The starting design was an antibody Fv directed at a DUF1798 domain-containing protein from Bacillaceae. It sat across a helical face and a neighbouring loop of the target, with the heavy chain supplying most of the interface. All structures and binding effects described here were predicted by computation, not measured.

Target sequence: MELITSSKELLTLLEECMERFNKHEVKPEKTEEYFFNQVKPSFERATTSIQIWKPLANDWIIKNKPKYIHVTQLDSTIEHIEQVVLQSFYRDINRQRFYNLHHSVEYVVESILDEMESED

Starting design: VH: EVQLVESGGGLVQPGGSLRLSCAASGFTFSFPDLNWVRQAPGKGLEWVSWINPFGDLTYYADSVKGRFTISRDNAKNSLSLQMNSLRDEDTAVYYCARLFGKGRRGGMDVWGQGTTVTVSS VL: DIQMTQSPSSVSASVGDRVTITCRASQGISEYLAWYQQKPGKAPKFLIYAASKLYSGVPSRFSGSGSGTDFTLTISSLQPEDFATYYCLQTYGEAVTFGGGTKVEIK

Structure prediction before any mutation:
């Protein structure tokens, strides 16, 4: 899958996580039913997307040397994606920290897309 | 409501040092890239330095490389510029500015009022 | 560094005139150019980004065009409050650079 397609999938996933977090629902109990039916499918979608995206992003950054991002940011970006997915369901962190994690991923992914969608 | 305020300017001798600060309010400080821009008396604008949201990637104008260090403290909503080995040509009003947009497609939308640095023997 | 050459360095015009300011880049910069207005003693005001996109709150009489190396800021009908110095900024390079400025004087 191309880097553009996988990046857009990650942004779609991030948007879904933000919407879920913002519904102001009571912090849910961590039941097996909630995990199996809600959390696990979303987390597996995220890990599948990351497995496609990371090597493509890595190769593109090394080749193109973009201004705004560096290859050293990829591992932390992946950790933040995983946290955004989990915390969108469990809400074990406050709103400001969730927004900071979400933004950190969005910054890197959107920077790649912006560079790629430019002709030059 | 969205505001940047610079401080720390003053008179210094050539070879001296100053540390400029920029205090932010009215927006999520940790989100945007930040810049320093300067303007010498009667002259045009000159970009000085840039820092990403995380503080781990920086760029400098050639005229200040090795002498100036940009940094940010997201916990304190503060941007800094450490200026060492100051020269007469560093005399200017120094602005901090927030980047609007993503990557190359934006520009600096919110500016402080500036702080004056004067380097004179 | 990418050098930006603005012309003219100054222009005198009457209220209602169409004013055109140009910037030329020393290399191709695609559409990565912004325009600023600055009045004496004030910080610059952001007008246009990505060569042609109008920043929120900027009057529609301002417009930008161009791509590659040649860029234009146009004020379609000059107003008294448009007396200022205008700067372009290339945002393509690691080091971003301003043009030398164009002073617009109302006569």
């Amino acid at each position: 899958m191309e880097l553009i397609t996988s990046s857009k999938e990650l942004l779609t996933l991030l948007e879904e996580c933000m919407e879920r977090f913002n519904k102001h629902e009571v912090k849910p109990e961590k039941t097996e039913e909630y995990f199996f039916n809600q959390v696990k499918p979303s987390f597996e979608r995220a890990t599948t997307s990351i497995q496609i995206w990371k090597p493509l992003a890595n190769d593109w950054i090394i080749k193109n040397k973009p201004k705004y991002i560096h290859v050293t940011q990829l591992d932390s970006t992946i950790e933040h994606i995983e946290q955004v997915v989990l915390q969108s369901f469990y809400r074990d962190i406050n709103r400001q920290r969730f927004y900071n994690l979400h933004h950190s991923v969005e910054y890197v992914v959107e920077s790649i897309l912006d560079e790629m969608e430019s002709e030059d | 409501e969205v505001q940047l305020v610079e401080s720390g300017g003053g008179l210094v001798q050539p070879g001296g040092s100053l540390r400029l600060s920029c205090a932010a309010s009215g927006f999520t400080f940790s989100f945007p890239d930040l810049n320093w821009v300067r303007q010498a008396p009667g002259k045009g604008l000159e970009w000085v330095s840039w820092i990403n949201p995380f503080g781990d990637l920086t760029y400098y104008a050639d005229s200040v490389k090795g002498r100036f260090t940009i940094s940010r403290d997201n916990a304190k909503n503060s941007l800094s510029l450490q200026m060492n080995s100051l020269r007469d040509e560093d005399t200017a009003v120094y602005y901090c500015a927030r980047l609007f947009g993503k990557g190359r497609r934006g520009g600096m939308d919110v500016w402080g009022q500036g702080t004056t640095v004067t380097v004179s023997s | 560094d990418i050098q930006m050459t603005q012309s003219p360095s100054s222009v005198s015009a009457s209220v209602g005139d169409r004013v055109t300011i140009t910037c030329r880049a020393s290399q191709g910069i695609s559409e990565y150019l912004a325009w600023y207005q600055q009045k004496p003693g004030k910080a610059p005001k952001f007008l246009i980004y990505a060569a042609s996109k109008l920043y929120s709150g900027v009057p529609s009489r301002f417009s930008g065009s161009g791509s590659g190396t040649d860029f234009t800021l146009t004020i379609s009908s000059l107003q008294p409050e448009d007396f200022a110095t205008y700067y372009c900024l290339q945002t393509y390079g690691e080091a971003v650079t301003f043009g030398g400025g164009t002073k617009v004087e109302i006569k």

Residues are numbered sequentially along each chain, not by an antibody scheme. On the helical face, heavy-chain F31 lay against target Y99 and H103, while heavy-chain D33, P53 and F54 gathered around target Y107. In CDR-H3, heavy-chain K102, R104 and R105 formed salt bridges with target E110, E115 and D114, respectively. At the loop, heavy-chain W50 and L57 rested on target Y68, and heavy-chain Y59 and light-chain G93 hydrogen-bonded to target K67.

Trial 1 changed L to I at heavy-chain position 57, and the modelled interaction got weaker. The CDR-H2 leucine had leaned on target Y68, but the variant could not be placed reliably. Isoleucine branches closer to the backbone and may have fitted less well in this setting. The start remained the running best.

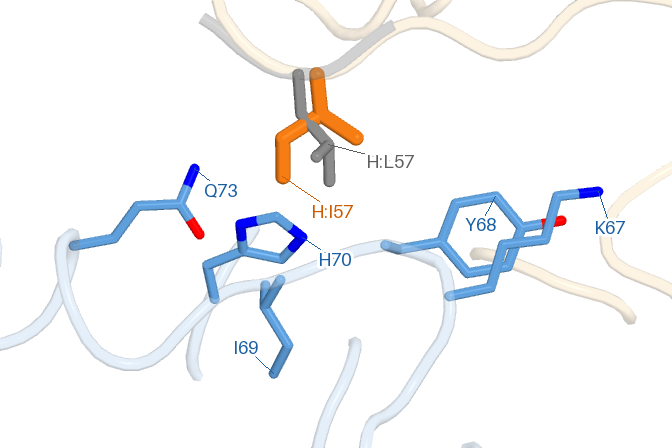
L to I at heavy-chain position 57, with the old side chain in gray, the new one in orange and target K67, Y68, I69, H70 and Q73 in blue. Only one of the repeated predictions is pictured each time, with dashes for its possible hydrogen bonds; the description keeps to bonds found in a majority of the models.

Trial 2 combined D to E at heavy-chain position 33 with E to T at light-chain position 94, and the variant was predicted to bind far worse. The CDR-H1 aspartate had hydrogen-bonded to and lain against target Y107, whereas the CDR-L3 glutamate had only grazed target K67. No dependable pose emerged, and this trial alone could not separate the two mutations. Neither was kept.

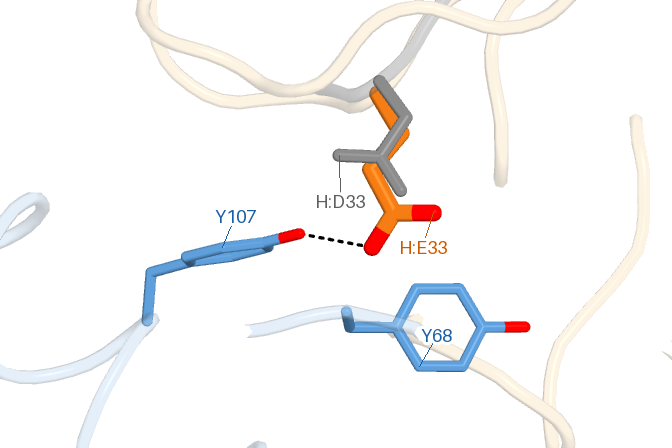
D to E at heavy-chain position 33, shown with target Y68 and Y107.

Trial 3 tested D to E at heavy-chain position 33 alone, which was predicted to impair binding severely. The pose was again uncertain. This mutation was therefore sufficient for a large loss, and it was discarded. Because glutamate keeps the charge but adds a methylene, the hydrogen bond to target Y107 probably depended on the shorter reach of aspartate.

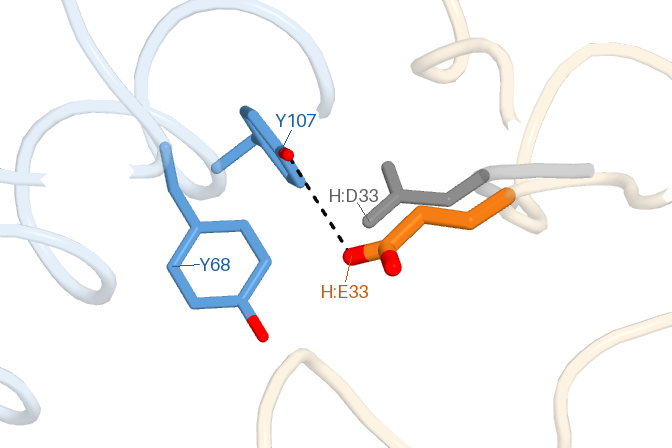
Target Y68 and Y107 beside the mutation of D to E at heavy-chain position 33.

In trial 4, F to G at heavy-chain position 31 weakened the modelled interaction. The CDR-H1 phenylalanine had covered target Y99 and H103, with its backbone hydrogen-bonded to H103. The variant had no trustworthy placement, but loss of the ring and a more flexible backbone were plausible causes. Phenylalanine stayed.

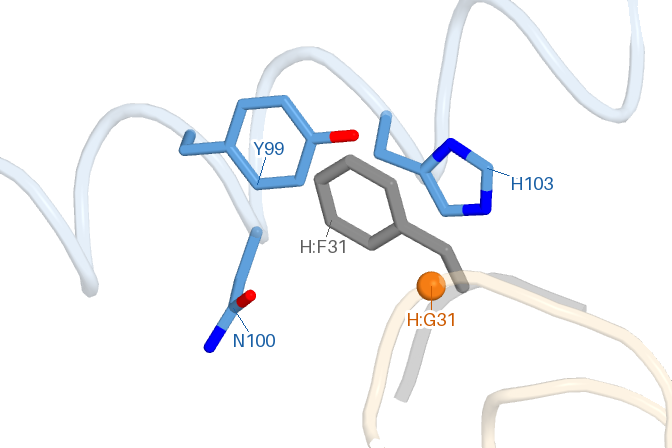
F to G at heavy-chain position 31, with target Y99, N100 and H103.

Trial 5 introduced V to D at light-chain position 96 and was predicted to improve binding. The CDR-L3 valine had scarcely reached target K67, whereas aspartate formed a salt bridge with it. Heavy-chain R104 also came to rest against that lysine. Giving the positive charge a partner probably accounted for the gain, and this variant became the running best.

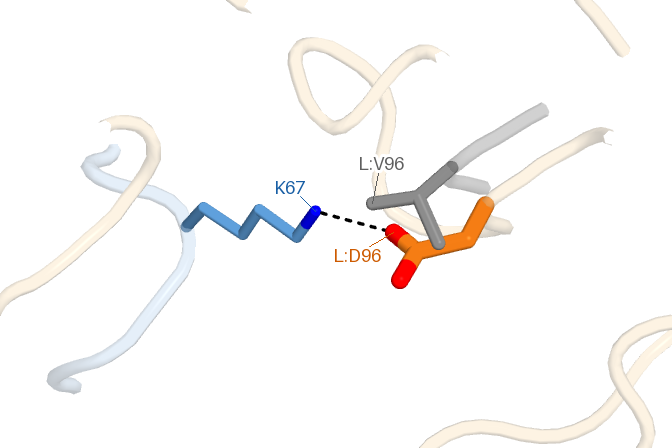
V to D at light-chain position 96, with target K67.

With D to Y at heavy-chain position 56 in trial 6, the modelled interaction became much weaker. The CDR-H2 aspartate had hydrogen-bonded to target Q73, and tyrosine did likewise while adding packing against it. These contacts did not explain the loss, although greater bulk or the missing charge may have mattered. The mutation was dropped.

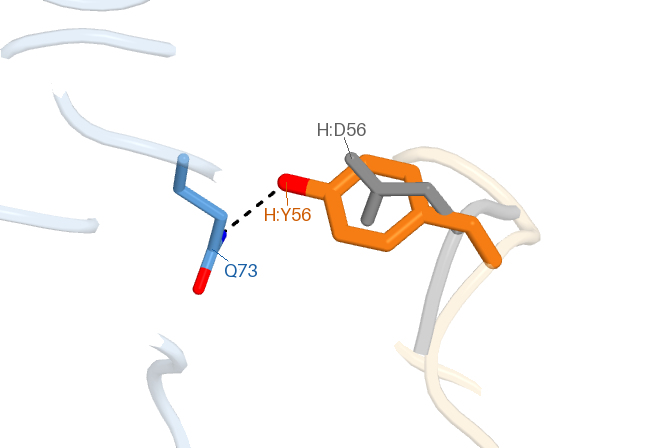
D to Y at heavy-chain position 56, alongside target Q73.

Trial 7, D to S at light-chain position 96, gave a design predicted to bind worse. The salt bridge to target K67 gave way to a glancing contact. Both nonpolar valine and polar serine thus fell short of aspartate, suggesting that the position needed negative charge more than simple polarity. Aspartate was retained.

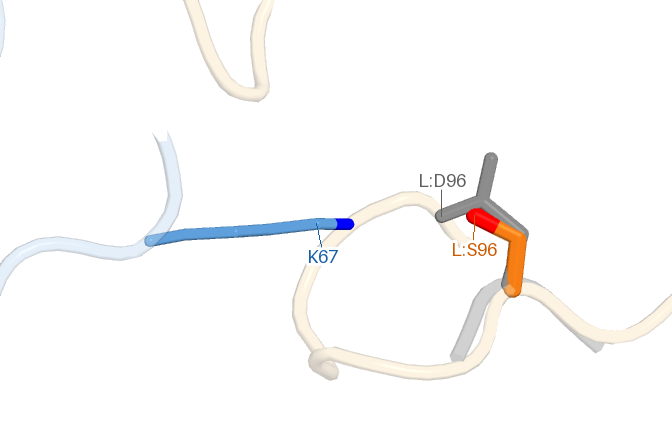
Target K67 and the mutation of D to S at light-chain position 96.

Trial 8 paired L to I at heavy-chain position 57 with G to S at light-chain position 93, and the modelled interaction grew stronger. In the running best, the leucine had lain against target Y68 and I69; isoleucine instead met target H70 and Q73. The CDR-L3 serine preserved the backbone hydrogen bond that glycine had made to target K67. Elsewhere, heavy-chain Y59 gained a hydrogen bond to target H70, and the backbone of heavy-chain G103 lost one to target Y68. Both mutations entered the running best, but neither could be credited alone. The contrast with trial 1, which lacked light-chain S93 and D96, showed that a mutation unfavorable by itself could belong to a favorable combination.

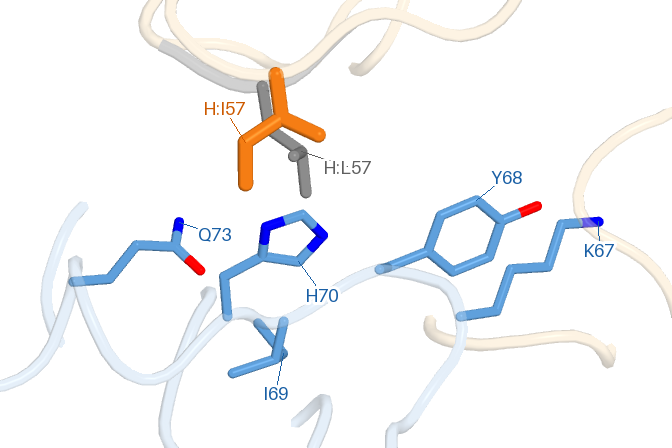
L to I at heavy-chain position 57, with target K67 through H70 and Q73.

Trial 9 changed R to H at heavy-chain position 105 and left predicted binding essentially unchanged. In the running best, this CDR-H3 arginine hydrogen-bonded to the backbone of target D114 and touched target S118. Histidine also hydrogen-bonded to D114 and lay against both residues, while heavy-chain L99 picked up contact with target Y68. The two arrangements appeared comparable, and arginine stayed.

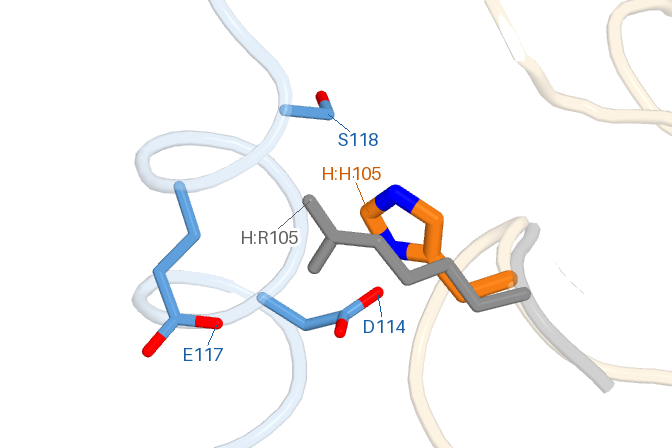
R to H at heavy-chain position 105, with target D114, E117 and S118.

In trial 10, F to P at heavy-chain position 31 was predicted to impair binding. Proline only brushed target N100 and H103, giving up the aromatic packing and the backbone hydrogen bond. Heavy-chain F29, S30 and L99 gained contacts with target Y99, H103 and Y68, respectively, but these apparently did not compensate. Together with the glycine result, this pointed to a need for the large ring, which was kept.

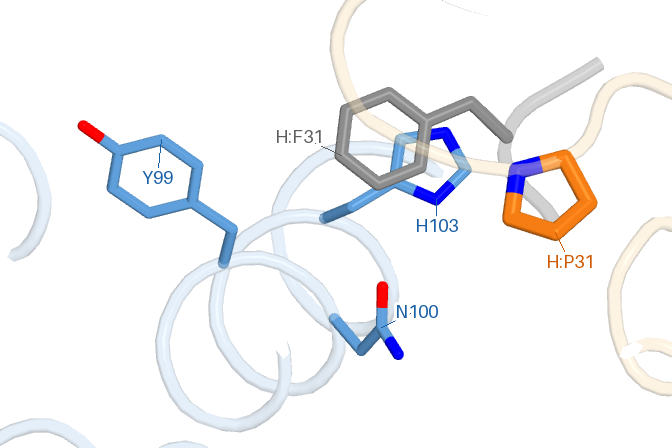
Target Y99, N100 and H103 near the mutation of F to P at heavy-chain position 31.

Trial 11 introduced T to E at light-chain position 91, and the design was predicted to bind worse. Either residue hydrogen-bonded to target K67 through its backbone, so the extra CDR-L3 acid brought no new salt bridge. Meanwhile, heavy-chain I57 lost contact with target Q73, and heavy-chain Y59 lost its hydrogen bond to target H70. The longer side chain may have shifted how the Fv sat on the loop. Threonine was retained.

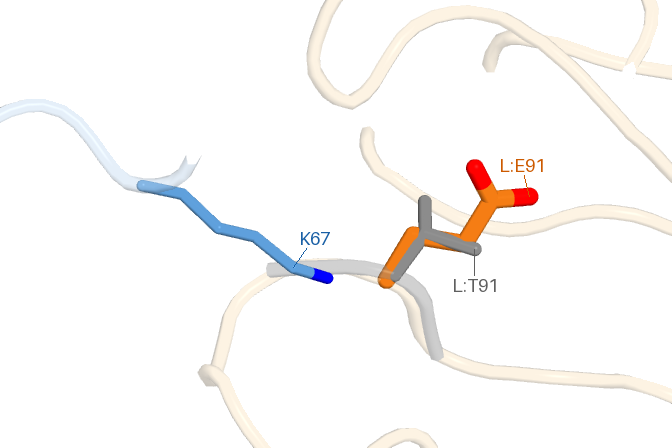
T to E at light-chain position 91, shown with target K67.

Trial 12 combined I to L at heavy-chain position 57 with Y to D at light-chain position 92, weakening the modelled interaction. The restored leucine lay against target Y68 and H70 instead of H70 and Q73. In CDR-L3, tyrosine and aspartate alike made only marginal contact with target K67. The loss could not be assigned to either mutation, and the running best stood.

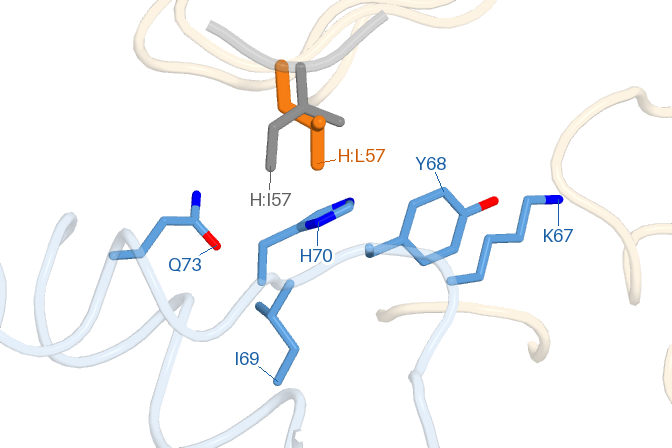
I to L at heavy-chain position 57, with target K67 through H70 and Q73.

In trial 13, S to T at light-chain position 30 made no appreciable difference to predicted binding. The CDR-L1 serine had just skimmed target S118, and threonine made no lasting contact. A conservative change at the rim was apparently tolerated, but it was not carried forward.

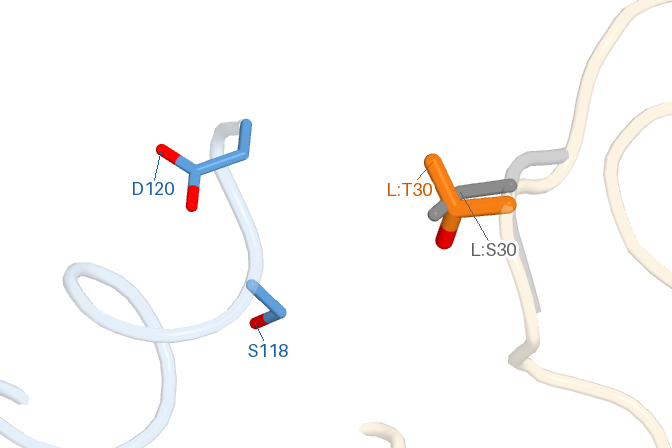
S to T at light-chain position 30, with target S118 and D120.

Trial 14 changed K to E at heavy-chain position 102, and the modelled interaction got far weaker. The CDR-H3 lysine had lain along target E110 and formed a salt bridge with it. The variant could not be positioned with confidence, but a negative charge facing target E110 and D114 would probably be repelled. Lysine stayed.

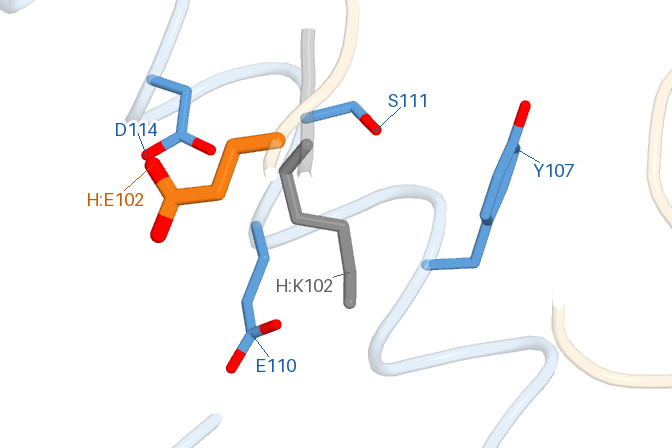
K to E at heavy-chain position 102, with the variant laid onto the earlier design's pose beside target Y107, E110, S111 and D114.

Trial 15 introduced G to K at heavy-chain position 101, giving a design predicted to bind far better. The CDR-H3 glycine had made no persistent contact, whereas lysine lay against both target Y68 and Y107, and heavy-chain L99 also met Y68. The long hydrocarbon stem of lysine suits aromatic rings and probably filled space between the target's loop and helix. The gain came even though heavy-chain K102 lost its packing and salt bridge with target E110, and light-chain Y32 lost a hydrogen bond to target S118. That salt bridge was thus dispensable here, suggesting that repulsion had contributed to the loss in trial 14. This variant became the running best.

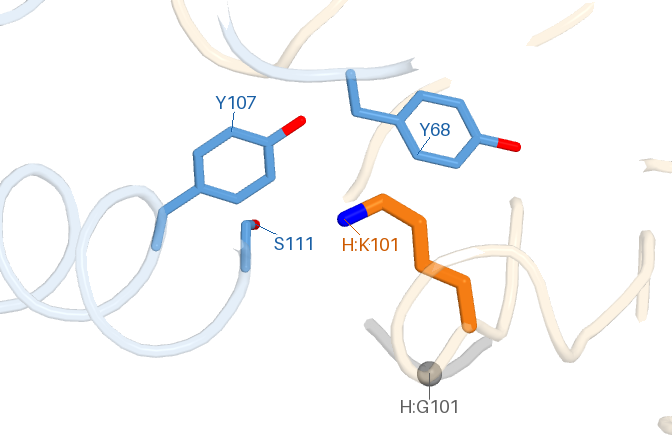
G to K at heavy-chain position 101, with target Y68, Y107 and S111.

The best design overall came from trial 15: VH: EVQLVESGGGLVQPGGSLRLSCAASGFTFSFPDLNWVRQAPGKGLEWVSWINPFGDITYYADSVKGRFTISRDNAKNSLSLQMNSLRDEDTAVYYCARLFKKGRRGGMDVWGQGTTVTVSS VL: DIQMTQSPSSVSASVGDRVTITCRASQGISEYLAWYQQKPGKAPKFLIYAASKLYSGVPSRFSGSGSGTDFTLTISSLQPEDFATYYCLQTYSEADTFGGGTKVEIK

It carried L to I at position 57 and G to K at position 101 of the heavy chain, with G to S at position 93 and V to D at position 96 of the light chain. Its interface was modelled with confidence, and it was predicted to bind far better than the start.

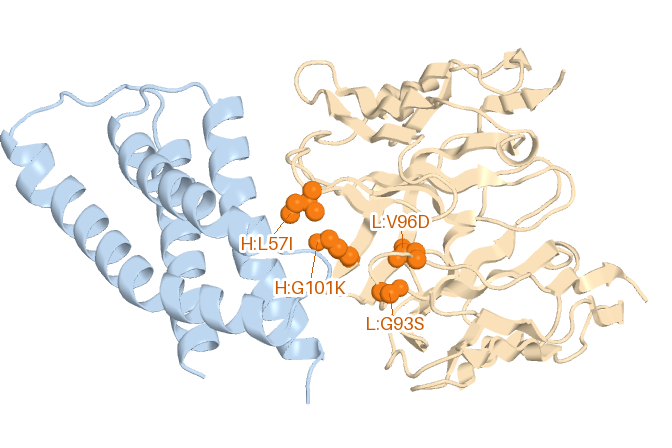
The whole final complex, with the target in pale blue, the binder in pale orange and side chains that differ from the start as orange spheres.

Overall, the predictions favored a binder that enclosed target Y68 and Y107, using a long side chain at heavy-chain 101, a short acid at heavy-chain 33 and the unaltered rings of heavy-chain W50, P53 and F54. They also favored an aromatic residue at heavy-chain 31 against target H103, and aspartate at light-chain 96 opposite target K67. Heavy-chain I57, facing target H70 and Q73, was favored in combination with light-chain S93, and a basic CDR-H3 suited the target's acidic E110, D114 and E115. The predictions argued against lengthening heavy-chain D33, removing the aromatic ring of heavy-chain F31, placing tyrosine at heavy-chain 56, or putting glutamate at heavy-chain 102 or light-chain 91.